Reading the interface between a minibinder and MarR

The binder covered a mostly helical patch of MarR, a bacterial DNA-binding transcriptional repressor, where small nonpolar side chains lay among charged and polar ones. All structures here were computer models, and every effect on binding was predicted from them rather than measured.

Target sequence: MAQQNLADVLGLWHRALVSSVRHDAPDLTTRQMAILLSVYTTSPPHTVRGLAAELGVAKPVITRALDSLSVHGYLKRKRDEKDRRSVLVQRTVKGAVYLSEFRDSVVRAGEPQRPQADHTAQTPAQAL

Starting binder sequence: SKKMQKKTMKKLKKNAKMLKKLYKKLKKAGSGSKAHKKAMKNAYEIKDAYMRLYRKFQSALANGEDRYAEIYGLLQILEKEIKDAE

Backbone model:
């Protein structure tokens, strides 16, 4: 049993969550985050039925979580062309960016020290 | 890599131009319909995603991190969403 450094693991989690809060990340529930990670880290297709089975919860629980995630713009739902009763869950660029930033927070939380010079520079893109 | 850095900067500039064009088109339409309001909200979400990718690119430059392939891939997804919104 490799119980290596429980305090370091909790510290990593703590620092990553604090970073998310400081960057105005939406306050996602555990279920919402689990669904989001499932959709973005495992192979499609993703369905309401499949997510319910994976999390061990009833389909209405999944549907409510998907409603929230869709309001954030992190997921889309699309009817399956071959089975109109099946609902597919699809990725968005906004969801992909959110998870990329969350990953960055986790990586930073695990690193011992970093250069800390912060500068903002204007580009044509910022004129939007 | 330096090649990917240059390629990624080019994609950022292209996406910025495409996004500006999308906004101009939507503002000209100027409709109060539900469909127009949804389109404007979608365009705002795309702009927010662009700004976050731009910030990620700036951070990679400042920290000397070779994250340009990752950022480029996200910009490709963004470009597709801009095209779909047009």
């Amino acid at each position: 049993m490799a119980q290596q450094n429980l305090a370091d693991v909790l510290g990593l989690w703590h620092r990553a969550l604090v970073s998310s809060v400081r960057h105005d990340a939406p306050d996602l529930t555990t279920r919402q985050m689990a669904i989001l990670l499932s959709v973005y880290t495992t192979s499609p297709p993703h369905t309401v039925r499949g997510l319910a089975a994976e999390l061990g919860v009833a389909k209405p629980v999944i549907t409510r979580a998907l409603d929230s995630l869709s309001v954030h713009g992190y997921l889309k739902r699309k009817r399956d062309e071959k089975d109109r009763r099946s609902v597919l869950v699809q990725r968005t660029v906004k969801g992909a960016v959110y998870l990329s930033e969350f990953r960055d927070s986790v990586v930073r939380a695990g690193e011992p020290q970093r250069p800390q010079a912060d500068h903002t520079a204007q580009t044509p893109a910022q004129a939007l | 890599s330096k090649k990917m850095q240059k390629k990624t900067m080019k994609k950022l500039k292209k996406n910025a131009k495409m996004l500006k064009k999308l906004y101009k088109k939507l503002k000209k339409a100027g409709s109060g319909s539900k469909a127009h309001k949804k389109a404007m909200k979608n365009a705002y979400e795309i702009k927010d995603a662009y700004m976050r990718l731009y910030r990620k690119f700036q951070s990679a430059l400042a920290n000397g991190e070779d994250r340009y392939a990752e950022i480029y891939g996200l910009l490709q997804i963004l470009e597709k969403e801009i095209k779909d919104a047009e």

The target's Val93, Ala96 and Val97 formed the nonpolar middle of the patch, bordered by Lys94, Ser100, Glu101, Arg103 and Asp104. The starting binder, an 86-residue minibinder, met this surface with its second and third helices and the loop between them. Each design was made from the best design so far and compared with it.

Leu78Ile, in the binder's third helix, was predicted to destabilize the complex. Leucine had rested against the target's Val93, whereas the mutant could not be placed reliably. Isoleucine branches next to the backbone, which may have suited this helical site less well.

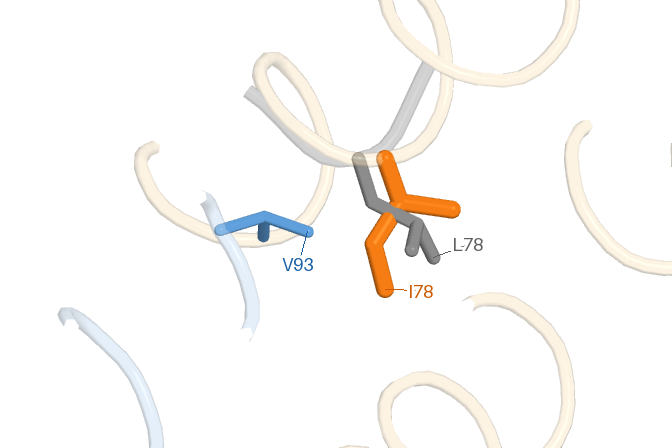
Leu78Ile laid onto the earlier pose beside target Val93, with the old side chain gray, the new one orange and the target residue blue. Here and below, any dashes link polar atoms that lie close in one sampled model; the description keeps to bonds found in a majority of the models.

Leu78Trp left computed binding about where it was. Tryptophan lay against the target's Val93 as leucine had, suggesting room for a large ring but no reward for it. The starting design remained the best so far.

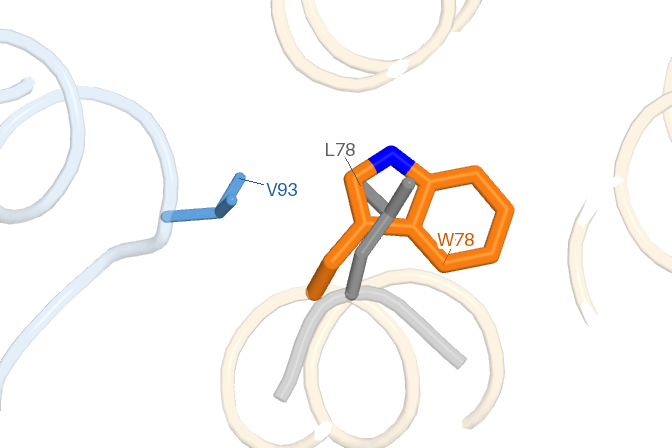
Leu78Trp beside target Val93.

With Leu53Tyr in the second helix and Arg67Glu in the loop, predicted affinity fell sharply. Leu53 had touched the target's Val97, and Arg67 had formed a salt bridge with its Asp104, despite the nearby Arg103. No dependable pose emerged. Crowding by tyrosine and repulsion between the new glutamate and Asp104 were both plausible, but could not be separated.

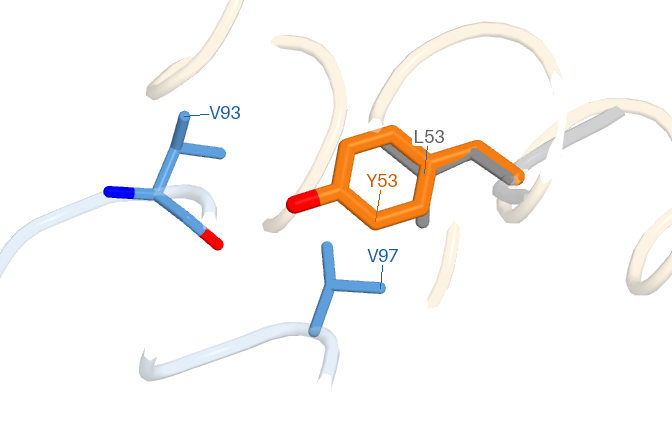
Leu53Tyr laid onto the earlier pose, with target Val93 and Val97.

Ala16Met in the first helix and Ile77Phe in the third were together computed to be favorable. Position 16 made no lasting target contact before or after. Ile77 had reached only the target's Val93, while the broader phenylalanine spread across Arg91, Thr92, Val93 and Ala96. That coverage offered a possible explanation, although neither mutation was tested alone. Both were carried forward.

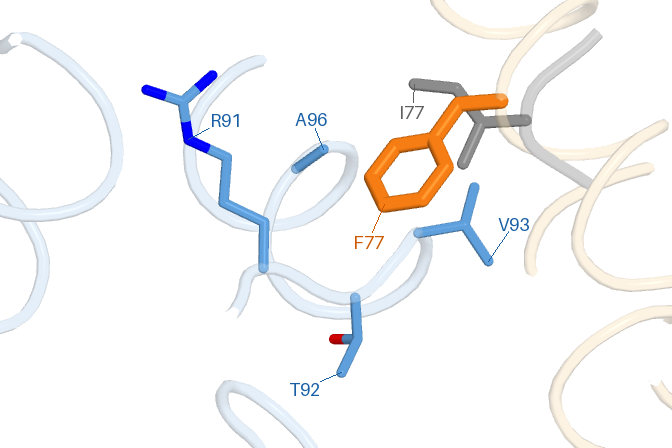
Ile77Phe with target Arg91, Thr92, Val93 and Ala96.

Arg52Lys and Leu53Ala, both in the second helix, sent computed binding down. Lysine preserved arginine's contact with the target's Val97 and its salt bridge to Glu101, but alanine no longer reached Val97. Among other rearrangements, the binder's Leu74 left Ala96 and its Glu81 lost a hydrogen bond to the backbone of Val93. Thinner nonpolar packing probably contributed.

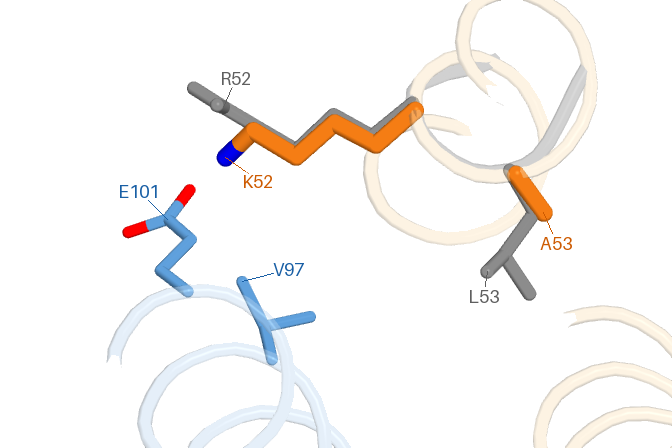
Arg52Lys and Leu53Ala with target Val97 and Glu101, the old binder laid onto the new pose.

Glu81Ile, in the third helix, was computed to be strongly unfavorable. Glutamate had leaned on the target's Val93 and hydrogen-bonded to its backbone. Isoleucine's side chain cannot make that bond, a likely reason for the loss, though the mutant's placement was too uncertain to confirm it.

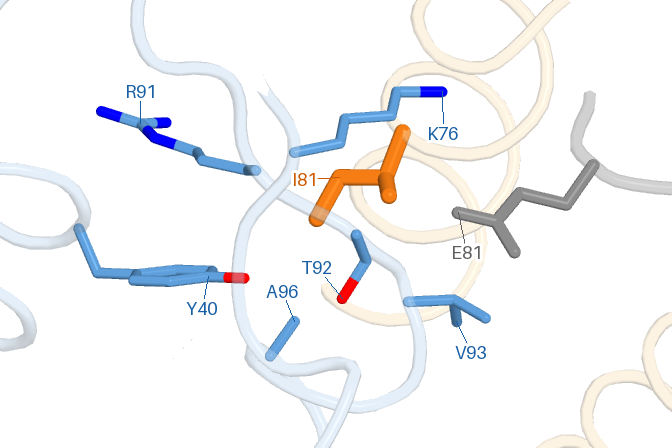
Glu81Ile laid onto the earlier pose, with target residues including Thr92 and Val93.

Glu45Gln and Lys56Gly, in the second helix, left predicted affinity essentially unchanged. Glutamine stayed against the target's Lys94 and added a hydrogen bond to the backbone of Val71, while glycine gave up lysine's hydrogen bond to Ser100 and salt bridge to Asp104. The binder shifted, bringing its Asp48 and Ala49 to Lys94. Gains may have offset losses, and neither mutation was kept.

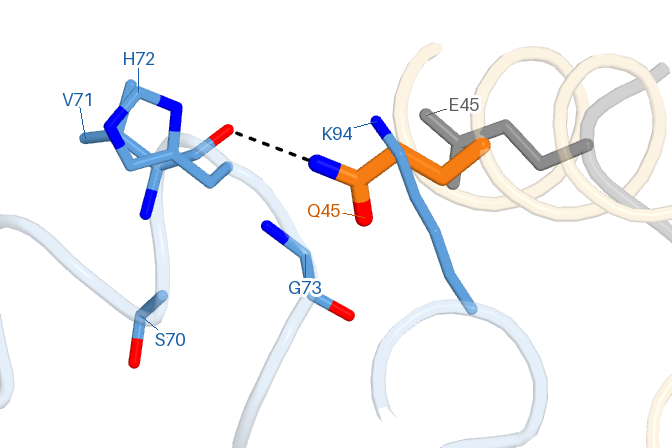
Glu45Gln with target Ser70, Val71, His72, Gly73 and Lys94.

Leu78Met was predicted to stabilize the complex and joined the best design so far. Methionine touched the target's Val93 just as leucine had, so the contacts alone did not explain the gain. Its flexible, unbranched chain may have settled more comfortably around the valine.

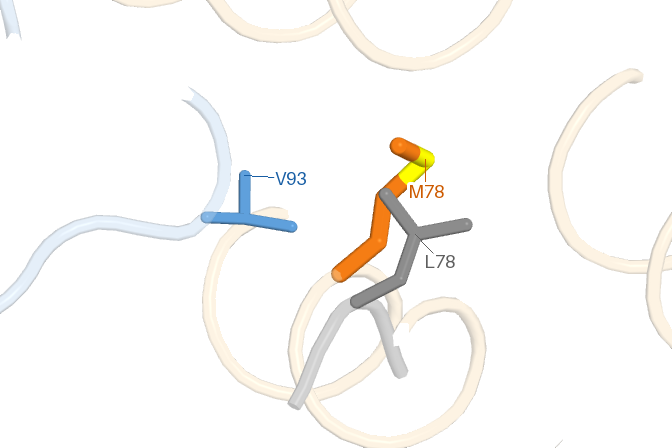
Leu78Met beside target Val93.

With Glu45Asp, computed binding went up, and the mutation was retained. In the preceding best design, glutamate had simply rested against the target's Lys94. Aspartate, one carbon shorter, also formed a salt bridge with it, perhaps because its charge was better positioned. The binder's Lys41 also came against the target's Val71, and its Asp48 against Lys94.

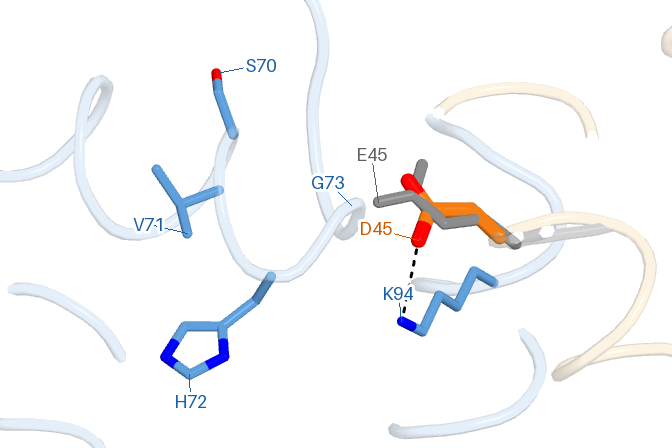
Glu45Asp with target residues including Val71 and Lys94.

Arg52Lys with Lys56Met was computed to be neutral and was not adopted. Lys52 maintained the contact with the target's Val97 and the salt bridge to Glu101. Met56 only grazed Ser100 and lost the charge pairing with Asp104. The tolerance of Lys52 here suggested that Leu53Ala had been the costlier half of the earlier pair.

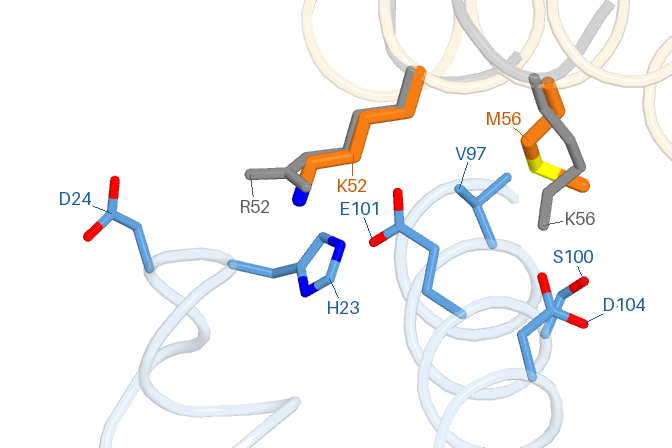
Arg52Lys and Lys56Met with target residues including Val97, Ser100, Glu101 and Asp104.

Phe77Arg and Glu81Val together made predicted affinity fall. Arginine merely brushed the target's Arg91, Thr92 and Ala96, where the ring had packed. Valine lost glutamate's contacts with Thr92 and Val93, including the backbone hydrogen bond. Either mutation could have loosened the third helix's hold.

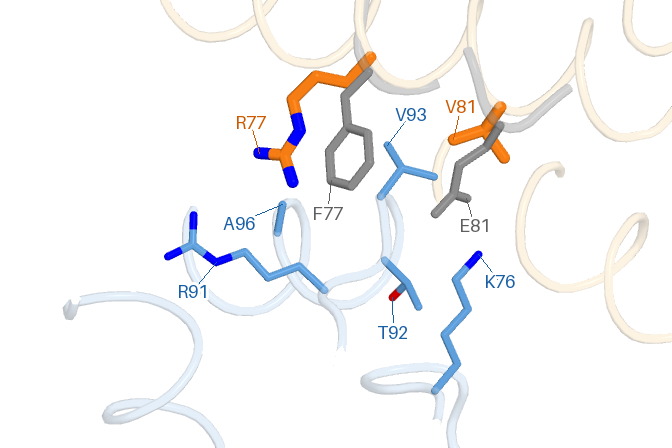
Phe77Arg and Glu81Val with target Lys76, Arg91, Thr92, Val93 and Ala96.

Asp45Leu with Phe77Gln was predicted to destabilize the complex severely. Leucine touched the target's Gly73 and Lys94 but could form no salt bridge. Glutamine hydrogen-bonded to the backbone of Thr92, yet packed only against Val93. The binder's Lys41 also let go of the target's Ser70 and Val71. The new contacts apparently could not replace the lost charge pairing and coverage.

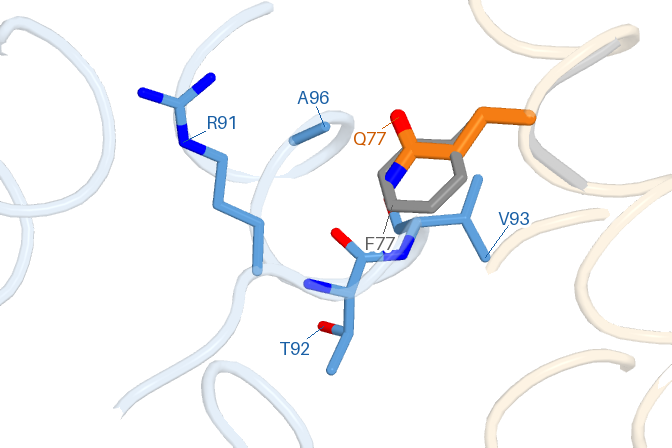
Phe77Gln with target Arg91, Thr92, Val93 and Ala96.

After Leu74Ala and Phe77Ile, both in the third helix, computed binding held roughly steady. Alanine only skimmed the target's Val93 and Ala96, and isoleucine retained just Arg91 and Thr92. The binder's Lys41 again left Ser70 and Val71, but its Asn42 gained a hydrogen bond to the target's Lys76 and its Ile46 met Val93, possibly compensating. Phenylalanine was therefore not indispensable, although the best design so far kept it and Leu74.

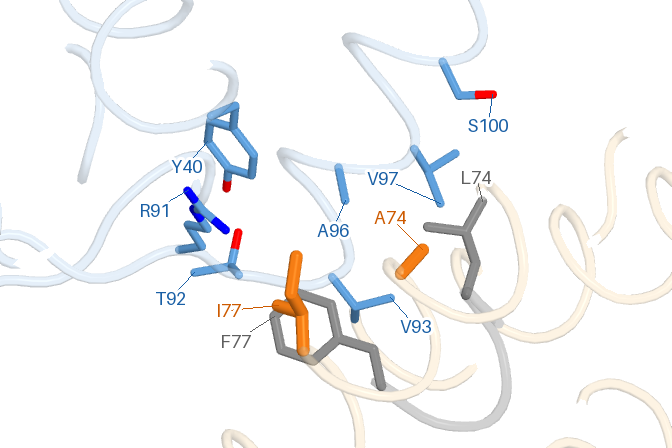
Phe77Ile and Leu74Ala with target residues including Arg91, Thr92, Val93 and Ala96.

Glu70Trp, in the third helix, brought a steep fall in predicted affinity. Glutamate had hydrogen-bonded to the target's Ser100 while sitting near the similarly charged Asp104. The mutant had no trustworthy pose, but the lost bond or the ring's bulk may have outweighed any relief from repulsion.

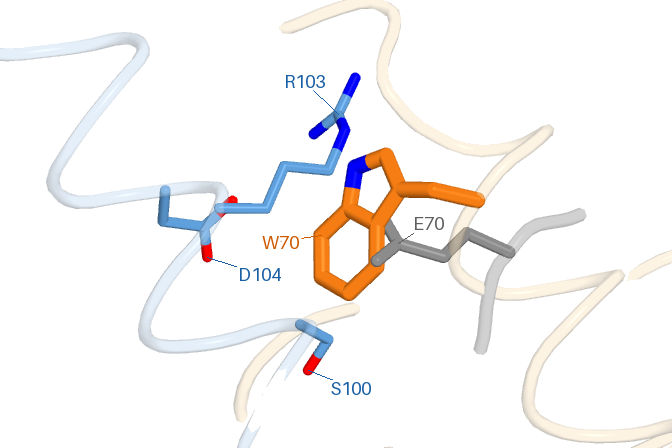
Glu70Trp with target Ser100, Arg103 and Asp104.

Lys56His made little difference to computed binding and was set aside. Histidine traded lysine's links to the target's Ser100 and Asp104 for packing and a hydrogen bond with Glu101. Once more, the salt bridge from position 56 appeared dispensable.

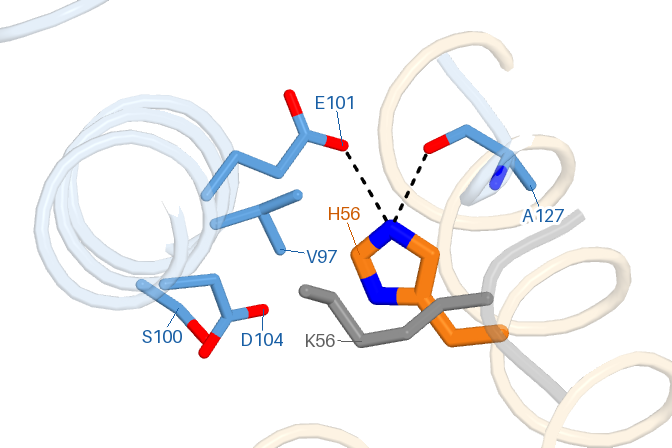
Lys56His with target residues including Ser100, Glu101 and Asp104.

Ala49Tyr in the second helix and Arg67Tyr in the loop were computed to be highly unfavorable. Ala49 had nestled against the target's Val93 and Lys94, and Arg67 had paired with Asp104. The design could not be positioned with confidence. Tyrosine may have been too large for alanine's space, though losing the loop's positive charge could also have mattered.

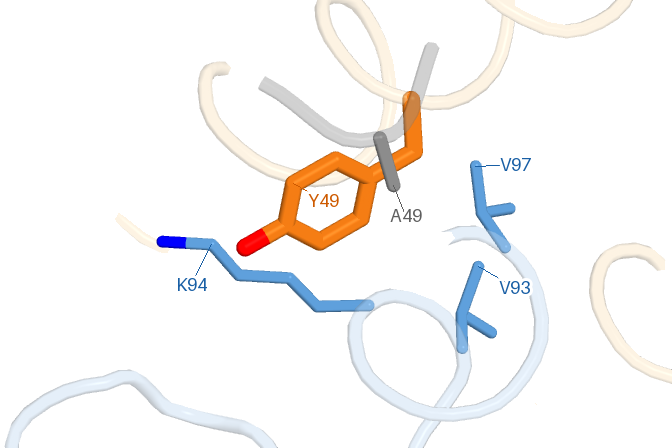
Ala49Tyr with target Val93, Lys94 and Val97.

Met78Asn lowered predicted affinity. Asparagine still touched the target's Val93, but a polar amide was probably a poorer partner for valine's hydrocarbon side chain. Farther away, the binder's Lys41 lost its hydrogen bond to the backbone of Ser70, and its Asp48 lost a salt bridge to Lys94.

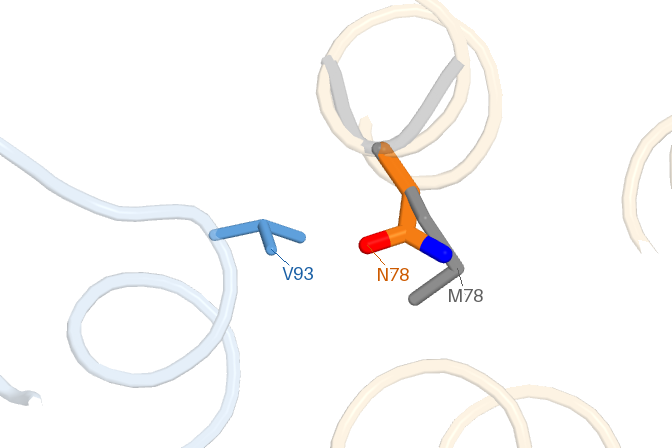
Met78Asn beside target Val93.

Lys41Gln and Lys56Arg, in the second helix, were predicted to leave the complex about as stable as before. Glutamine gave up the backbone hydrogen bonds to the target's Ser70 and Val71. Arginine still bonded to Ser100, but sat near the positive Arg103 instead of pairing with Asp104. The binder's Asp48 and Glu70 also lost polar links, while its Arg52 gained packing against Glu101. The contacts did not explain why this cost so little, and neither mutation was kept.

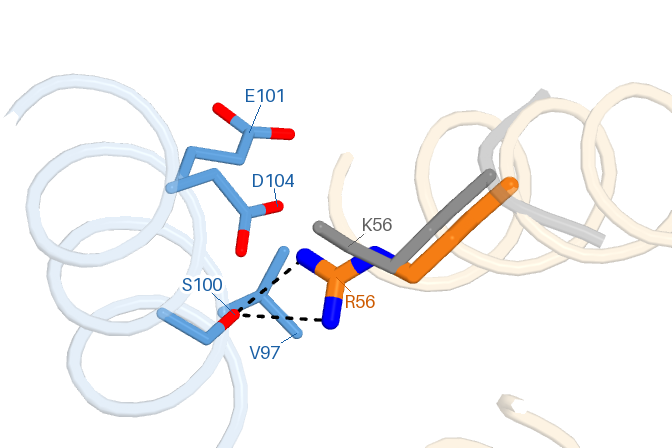
Lys56Arg with target Val97, Ser100, Glu101 and Asp104.

Leu74Tyr left predicted affinity at about the same level and was not carried forward. Tyrosine preserved leucine's contact with the target's Ala96 and added packing and a hydrogen bond at Ser100. Such a bond often just replaces one to water, which may be why it brought no clear benefit.

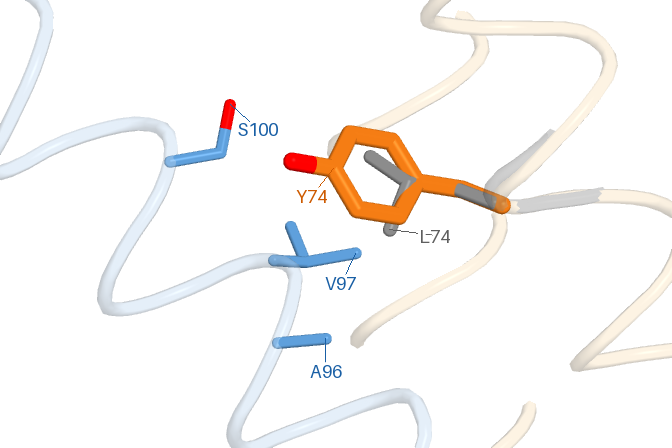
Leu74Tyr with target Ala96, Val97 and Ser100.

The best design overall carried Ala16Met, Glu45Asp, Ile77Phe and Leu78Met. Its computed binding was far better than that of the start, and its interface was modelled with confidence.

Final binder sequence: SKKMQKKTMKKLKKNMKMLKKLYKKLKKAGSGSKAHKKAMKNAYDIKDAYMRLYRKFQSALANGEDRYAEIYGLLQFMEKEIKDAE

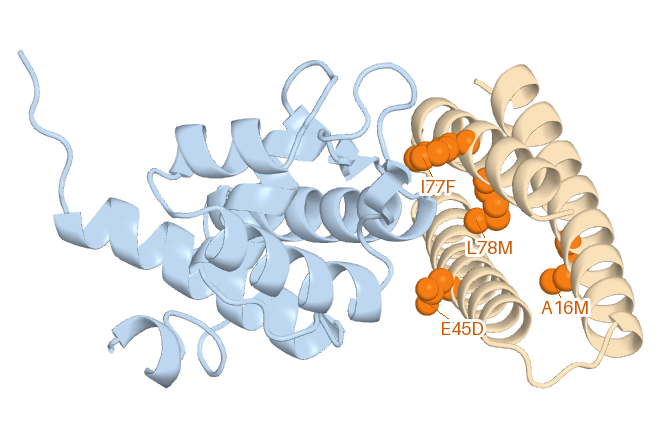
The whole final complex, with the target pale blue, the binder pale orange and the side chains that differ from the start as orange spheres.

The predictions favored nonpolar cover over the target's Val93, Ala96 and Val97. On the binder, that meant methionine at 78 rather than isoleucine or asparagine and, on the evidence of paired mutations, leucine at 53, a small residue at 49, and a hydrophobic residue such as phenylalanine at 77 rather than arginine or glutamine. Position 74 accepted a range of sizes.

Around that middle, the predictions favored aspartate at binder position 45 facing the target's Lys94, a positive residue at 52 facing Glu101, and glutamates at 70 and 81 for hydrogen bonds to Ser100 and the backbone of Val93. Arginine at 67 seemed worth keeping, though it was never changed alone, whereas 56 and, on less evidence, 41 were forgiving. The changes to avoid were bulky rings at 49, 53 or 70 and nonpolar replacements for the acids at 45 and 81, with the clearest evidence at 70 and 81.